The target is the calponin-homology (CH) domain of Xenopus laevis LIM and calponin homology domains-containing protein 1.

Target sequence: DTACMEAQKWIEQVTGKSFGDRDFRTGLENGILLCELLNAIKPGLVKKINRLPTPIAGLDNITLFLRGCKELGLKESQLFDPGDLQDTANRTTGRTSDCNRKLRNVLVTVYWLGKAAN

Starting nanobody, numbered sequentially along the chain: QLQLVESGGGLVQAGGSMRLSCAASGTGDFFSMGWHRQAPGKQRELVARINNFGADYDDSVKGRFTISRDNTKNTVYLQMNSLKVEDTAVYYCAALVRLGDSPFGLPSYWGQGTQVTVSS

This is the structural model for those sequences.
Amino acid sequence: DTACMEAQKWIEQVTGKSFGDRDFRTGLENGILLCELLNAIKPGLVKKINRLPTPIAGLDNITLFLRGCKELGLKESQLFDPGDLQDTANRTTGRTSDCNRKLRNVLVTVYWLGKAAN
Amino acid sequence: QLQLVESGGGLVQAGGSMRLSCAASGTGDFFSMGWHRQAPGKQRELVARINNFGADYDDSVKGRFTISRDNTKNTVYLQMNSLKVEDTAVYYCAALVRLGDSPFGLPSYWGQGTQVTVSS
Repeated sequence: DTACMEAQKWIEQVTGKSFGDRDFRTGLENGILLCELLNAIKPGLVKKINRLPTPIAGLDNITLFLRGCKELGLKESQLFDPGDLQDTANRTTGRTSDCNRKLRNVLVTVYWLGKAAN
Repeated sequence: QLQLVESGGGLVQAGGSMRLSCAASGTGDFFSMGWHRQAPGKQRELVARINNFGADYDDSVKGRFTISRDNTKNTVYLQMNSLKVEDTAVYYCAALVRLGDSPFGLPSYWGQGTQVTVSS
């Protein structure tokens, strides 16, 4: 949770946008903040962000985000899978160790993106 | 200790131009520098920011405002053209500074603000 809080604060600082009442996963699951983060690092990297409130829009954004990360130099081993944010099928419930591992994958990508932005 | 000092604000007629400056005193490894503004009764909002990769602008000022940085003086400028009454606000310079080797150590620094008033 400390790592999530630090990453969340960093994303808010760099984008100038807020998670509001959402936690780390729910705030990132539609991919909008992630794409805005890329554009805050390198203006114009993501041309169009899909703001529809649908899972397909979220998947599109996450795919664009991961592609942008590669463009900034991240390796495949540093990238989370879209299902790490979009696997709504496994969890209307509380945390499992699988859920924590999926969030850790997202944190790894955000960490290395931060390193590349420096 | 890093300090940010804005200058250049004041009164200008709609359609006019104004240039804001923000001088950073002290040393810092900057992740980004930029300008925010706060109009009466509104939230502070990003106007423009600049980093080593380029400049980014709020849609409301795109094409009218230009942010630039003079690395030799550690100074950031905001050239504001075609000013509108709705641009009236206090403008704040802000910087994000890198600390250590963690990407997440980005303390922010803010100036005291400079008033820009656009009269019709």

All structures and binding outcomes here were computed from modeled interfaces, not measured.

## Trial 1: F104->L

F104->L was predicted to weaken binding relative to the starting design, which served as the first reference. In the binder's CDR3, F104 lay against target E6, A7, W10, V110 and Y111, a largely hydrophobic patch on the helices. Leucine is smaller and has no ring, but the variant could not be placed confidently, so it was unclear whether local packing was at fault.

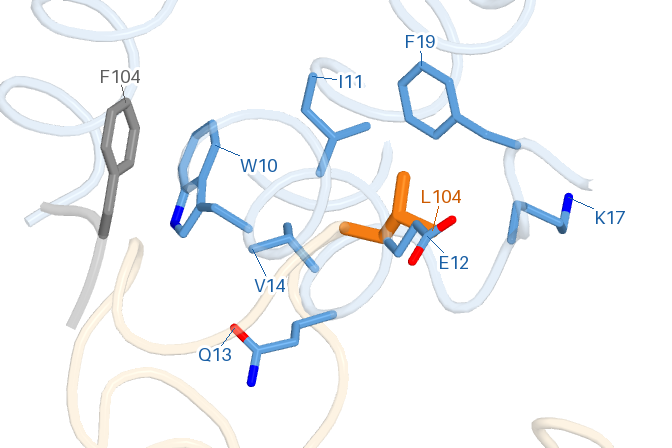
F104->L overlaid on the reference pose, with the old side chain gray, the new one orange and target residues, including W10, Q13 and V14, blue. Only one of the repeated predictions is pictured each time, with dashes for its possible hydrogen bonds; some don't hold up in repeat predictions, and the text doesn't count them.

## Trial 2: R49->G + F53->R + F104->Y

R49->G + F53->R + F104->Y ranked lower than the reference. In CDR2, binder R49 had hydrogen-bonded to the backbone of target V14 and T15, while binder F53 rested on target I41 and K42. The mutations removed that donor side chain, introduced a positive charge near a target lysine and added a hydroxyl at 104. With no reliable pose, any of them could have been responsible.

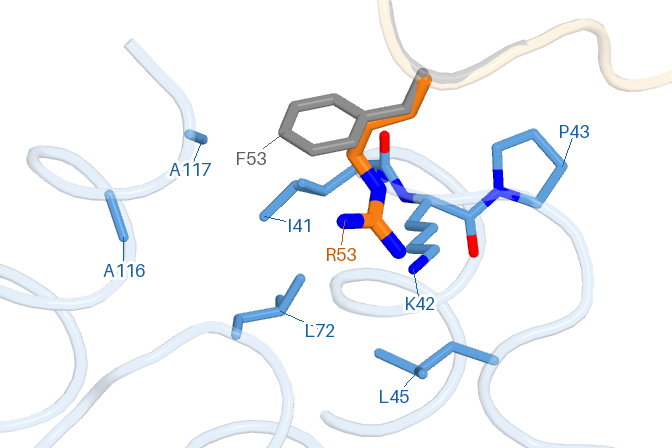
F53->R overlaid on the reference pose, near target I41, K42 and P43.

## Trial 3: F53->M + A55->V + L96->S

Predicted binding was weaker with F53->M + A55->V + L96->S. The binder gave up the ring facing target I41 and K42 and the CDR3 leucine facing target Q13 and V14, while position 55, which had only grazed target P43, grew bulkier. Lost hydrophobic contact was a plausible cause, though the new placement was too uncertain to confirm it.

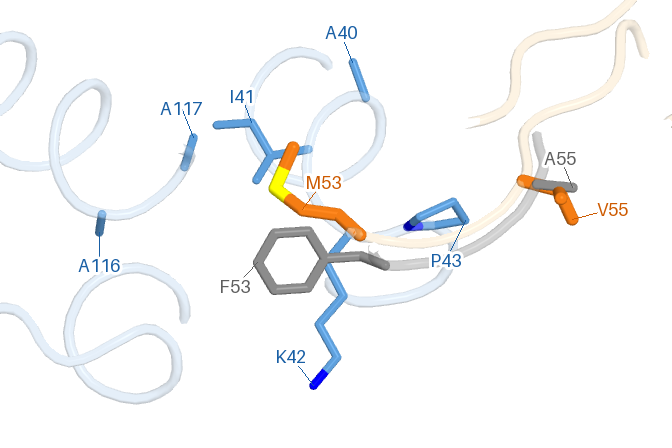
F53->M + A55->V overlaid on the reference pose, beside target I41, K42 and P43.

## Trial 4: G54->I + L96->F + P103->R

G54->I + L96->F + P103->R was expected to hurt. Binder P103 had nestled against target Y111, G114 and K115, with a backbone hydrogen bond to target W10. Arginine there could have loosened the loop or repelled the lysine, and the larger residues at 54 and 96 could have crowded the interface. No dependable pose emerged to separate these possibilities.

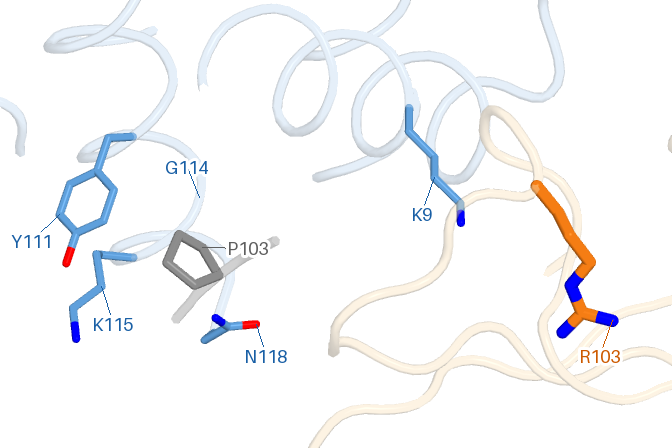
P103->R overlaid on the reference pose, with target Y111, G114 and K115.

## Trial 5: N51->K

On its own, N51->K ranked lower. The short amide of binder N51, in CDR2, had hydrogen-bonded to the backbone of target A40 and I41. Lysine can also donate hydrogen bonds, but it was probably too long for such a close approach, and the variant found no convincing binding mode.

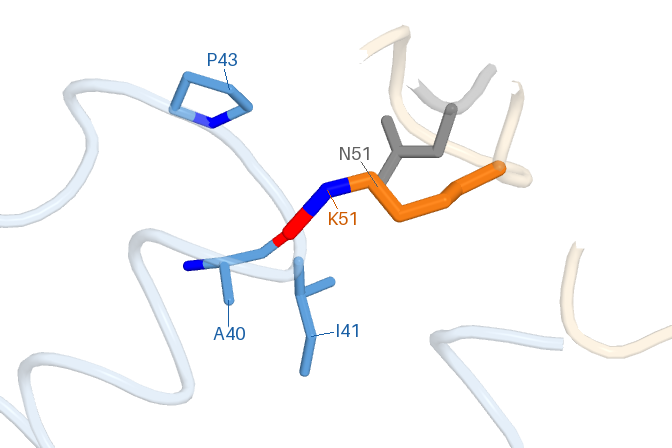
N51->K next to target A40, I41 and P43.

## Trial 6: L96->S

L96->S was predicted to weaken binding even without its companions from trial 3. Binder L96 had covered target Q13 and V14, and a small, polar serine probably could not replace that nonpolar surface. The variant's pose was uncertain, and the starting design remained the reference.

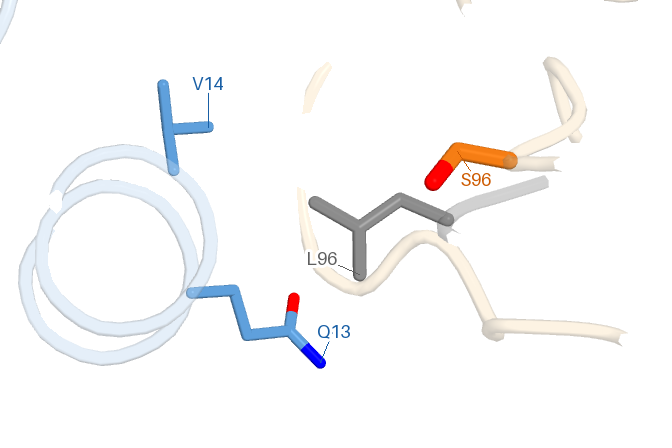
L96->S facing target Q13 and V14.

## Trial 7: P107->R

P107->R ranked far higher and became the reference. The CDR3 proline had made no steady target contact, and arginine only brushed target Q13, so direct contact hardly explained the gain. Removing proline may instead have freed the backbone to seat the loop better.

Elsewhere, binder F31 traded target V14 for I41. Binder R49 gained a hydrogen bond to the backbone of target N39 and lost the one to V14, and binder N51 lost its bond to target A40.

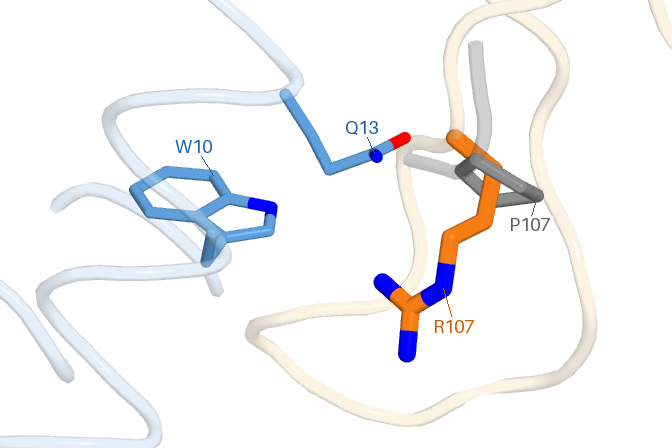
P107->R near target W10 and Q13, with the old binder overlaid on the new pose.

## Trial 8: R49->T + N51->M + F53->K

Predicted binding was much weaker after R49->T + N51->M + F53->K. In the new reference, binder R49 and N51 bonded to the backbone of target N39 and I41 respectively, and binder F53 leaned on target K42. Threonine lacks arginine's reach, methionine has no side-chain donor, and lysine would face a like charge. Together they probably undid the CDR2 contacts, although no trustworthy pose was obtained.

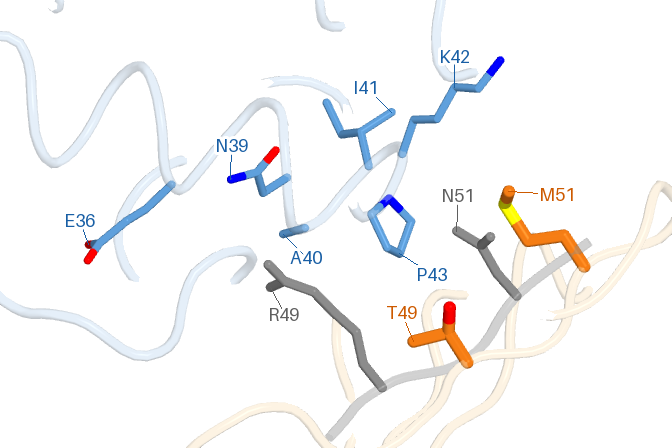
R49->T + N51->M alongside target N39, A40, I41 and P43.

## Trial 9: N51->S + R107->A

N51->S + R107->A left the ranking about the same and was not carried forward. Serine kept only a faint contact with target I41 in place of the hydrogen bond, and alanine had no steady partner. Binder F31 returned to target V14, and binder R49 to the backbone of target V14 and T15. Unless the mutations offset each other, a small residue was tolerable at 51, and the absence of proline mattered more at 107 than a charge did.

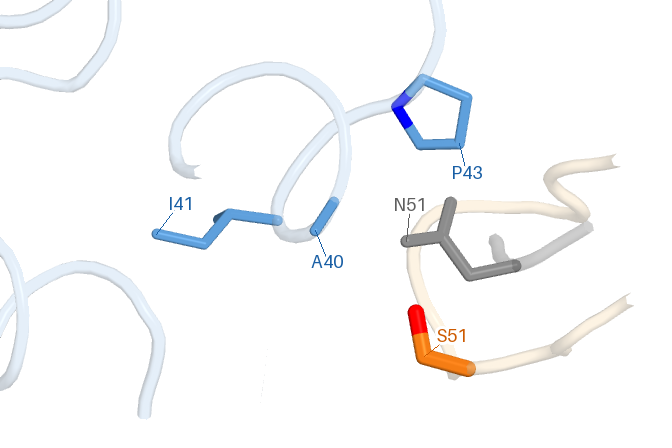
N51->S beside target A40, I41 and P43.

## Trial 10: N51->W + F104->V

N51->W + F104->V ranked far lower. Tryptophan put a large ring where binder N51 had approached target I41 and P43, while valine shortened the side chain that had reached target A7, W10, V110 and Y111. Crowding at one site and underfilling at the other were both plausible, but the complex could not be modeled with confidence.

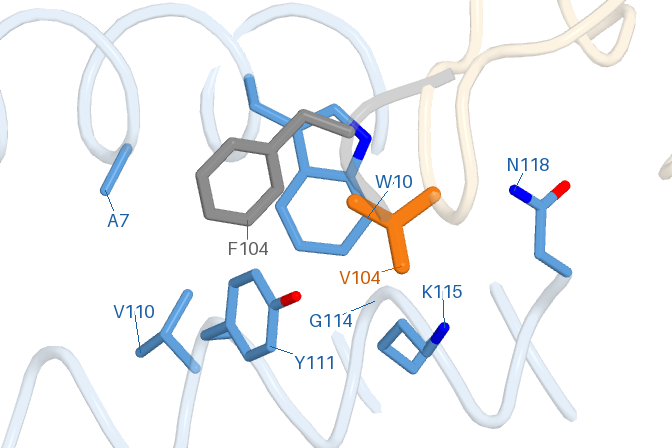
F104->V overlaid on the reference pose, among target A7, W10, V110 and Y111.

## Trial 11: R98->L + P103->Q + F104->V

R98->L + P103->Q + F104->V was expected to hurt badly. Binder R98 had only skimmed target A117 and N118 in this reference, whereas binder P103 and F104 together covered the target surface from W10 to Y111 and K115. That made the latter pair the likelier cause, though no mutation was isolated and the pose was unresolved.

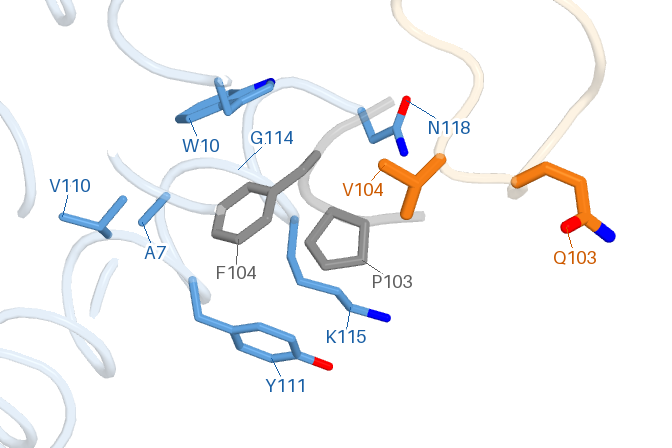
P103->Q + F104->V overlaid on the reference pose, with target W10, Y111 and K115.

## Trial 12: G54->Y + G100->N

With G54->Y + G100->N, predicted binding was weaker. Tyrosine settled against target K42 and P43, where glycine had made only slight contact with P43, and binder position 100 lost its light touch on target N118. The whole pose shifted. Added contact did not mean a better design here, perhaps because either glycine allowed a loop shape that its replacement disfavored.

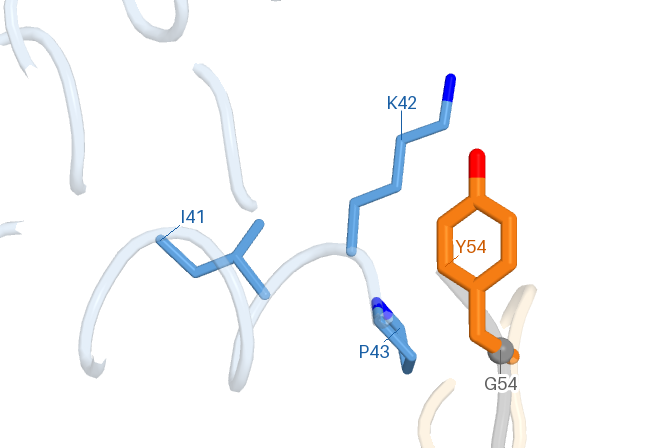
G54->Y near target I41, K42 and P43, with the old binder overlaid on the new pose.

## Trial 13: R49->N

The single mutation R49->N was predicted to weaken binding greatly. Binder R49 had stretched along target N39, A40 and P43 and hydrogen-bonded to the N39 backbone, while the asparagine variant had no reliable placement. Polarity alone was apparently not enough, suggesting a need for arginine's length, charge or both.

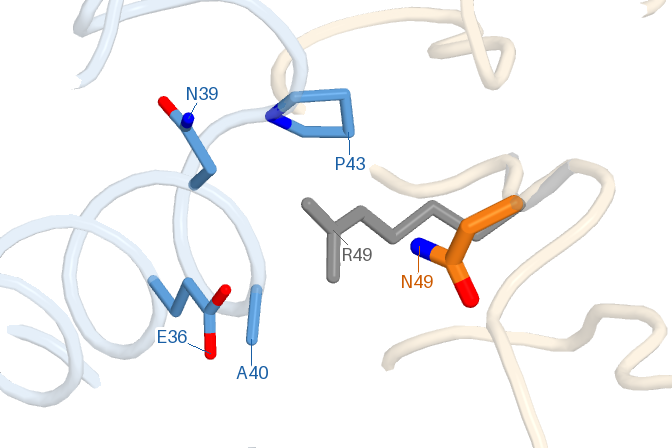
R49->N overlaid on the reference pose, with target E36, N39, A40 and P43.

## Trial 14: F53->L + D56->Q + R107->P

F53->L + D56->Q + R107->P ranked far lower. Leucine at 53 lay against target I41 and K42, and glutamine at 56 stayed on target P43 but lost the aspartate's hydrogen bond to the target G44 backbone. Proline grazed target Q13 just as arginine had. Since it reversed the large gain of trial 7, the restored proline was the main suspect.

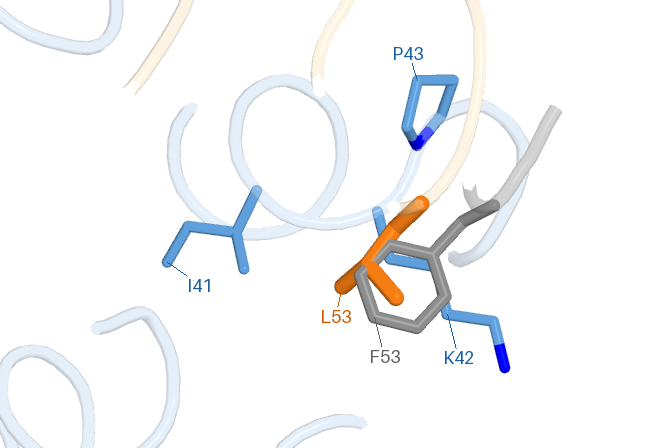
F53->L against target I41, K42 and P43.

## Trial 15: A55->T + F104->L

A55->T + F104->L was predicted to strengthen binding, and both mutations entered the reference. Threonine, like alanine, scarcely reached target P43. Leucine kept the contacts with target A7, W10, V110 and Y111 and added E6, while binder P103 lost contact with target G114.

The same leucine had ranked lower in trial 1. It may have fitted better once proline 107 was gone, or T55 may have supplied the gain. Either way, an aromatic ring was not essential at 104.

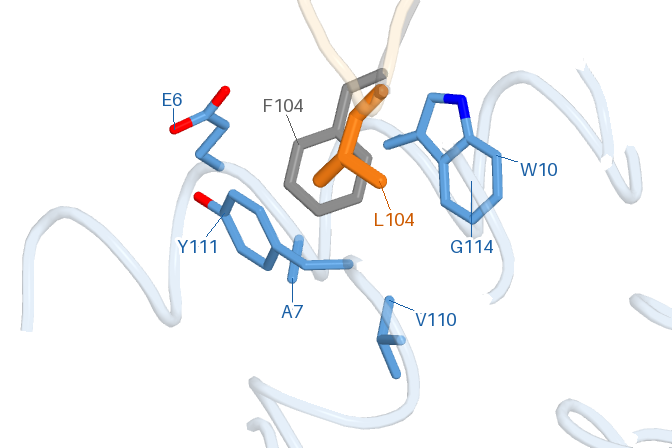
F104->L among target E6, A7, W10, V110 and Y111.

## Trial 16: S32->Q + D56->Q + L99->V

S32->Q + D56->Q + L99->V ranked higher and became the reference. In CDR1, glutamine 32 just reached target V14 and A40, where serine had made no steady contact. Binder position 56 stayed on target P43, and 99 still had no steady partner.

Binder F31 and R49 again moved toward target V14, with R49 bonding to the V14 and T15 backbone. That arrangement had also appeared in trials 9 and 14, so the contacts did not clearly explain the gain.

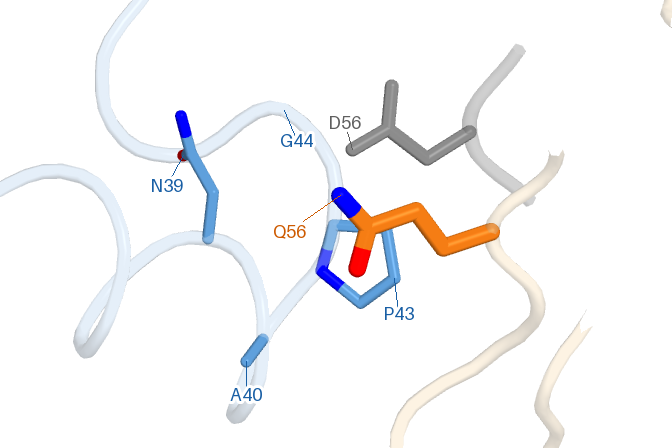
D56->Q beside target N39, A40, P43 and G44.

## Trial 17: Q32->R

Predicted binding was essentially unchanged by Q32->R, so the reference kept glutamine. The new arginine hydrogen-bonded to the backbone of target V14, and binder F53 picked up target L72. However, binder R49 lost its bonds to target V14 and T15 and its contact with A40. The two arginines may have competed for the same stretch of backbone, canceling any benefit.

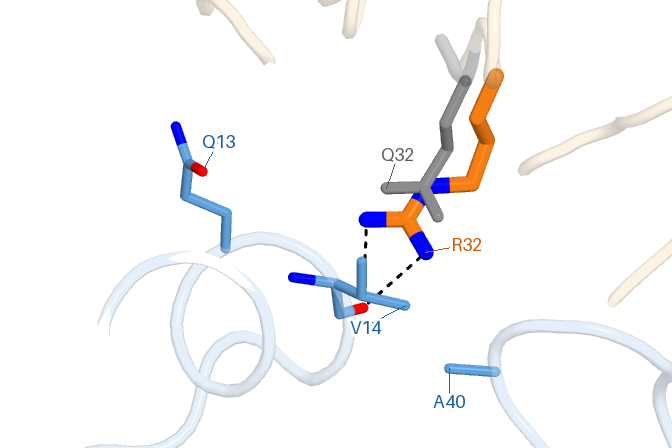
Q32->R near target Q13, V14 and A40.

## Trial 18: T55->A + R107->K

T55->A + R107->K ranked about level with the reference and was not kept. Binder positions 55 and 107 retained their marginal contacts with target P43 and Q13 respectively. This fitted the idea that 107 accepted several residues other than proline, and it hinted that threonine had not been the main contributor in trial 15.

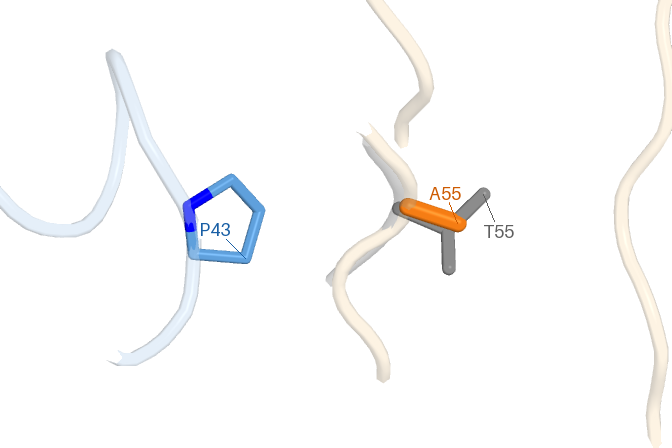
T55->A next to target P43.

## What the predictions favored

The best design came from trial 16 and ranked far higher than the start, with a confidently modeled interface. It carried S32->Q + A55->T + D56->Q + L99->V + F104->L + P107->R.

Final sequence: QLQLVESGGGLVQAGGSMRLSCAASGTGDFFQMGWHRQAPGKQRELVARINNFGTQYDDSVKGRFTISRDNTKNTVYLQMNSLKVEDTAVYYCAALVRVGDSPLGLRSYWGQGTQVTVSS

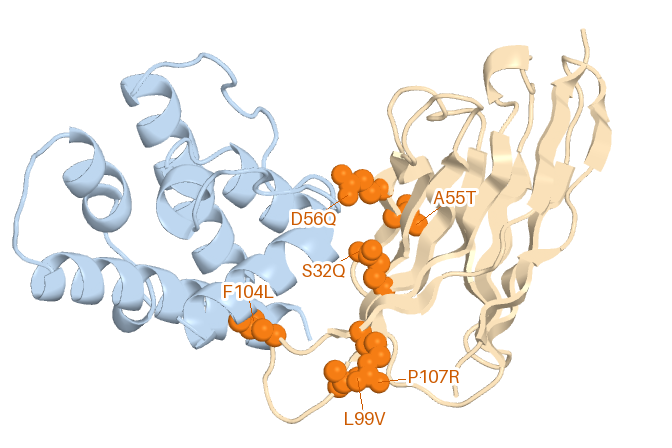
The final complex, with the target pale blue, the binder pale orange and side chains that differ from the start as orange spheres.

On the target's helices, the predictions favored hydrophobic coverage from CDR3. Binder L104 sat among target E6, A7, W10 and V110, flanked by binder P103 on target Y111 and K115 and binder L106 on target W10 and Q13. Leucine or phenylalanine suited 104 depending on the background, and leucine was preferred to serine at 96. Binder F31 added nonpolar contact with target V14 and A117, while binder R98 and S102 hydrogen-bonded to target N118 and E6 respectively.

From CDR2, they favored donors for the target's exposed backbone: a long arginine at 49 and a compact polar residue at 51. Beside these, the best design kept a hydrophobic F53 against target I41, K42 and A117.

The clearest things to avoid were proline at binder position 107, a short side chain at 49, a long one at 51 and serine at 96. Valine at 104, positive charge at 53, bulk at 54 and replacement of P103 also looked unfavorable, but that evidence came only from combined mutations.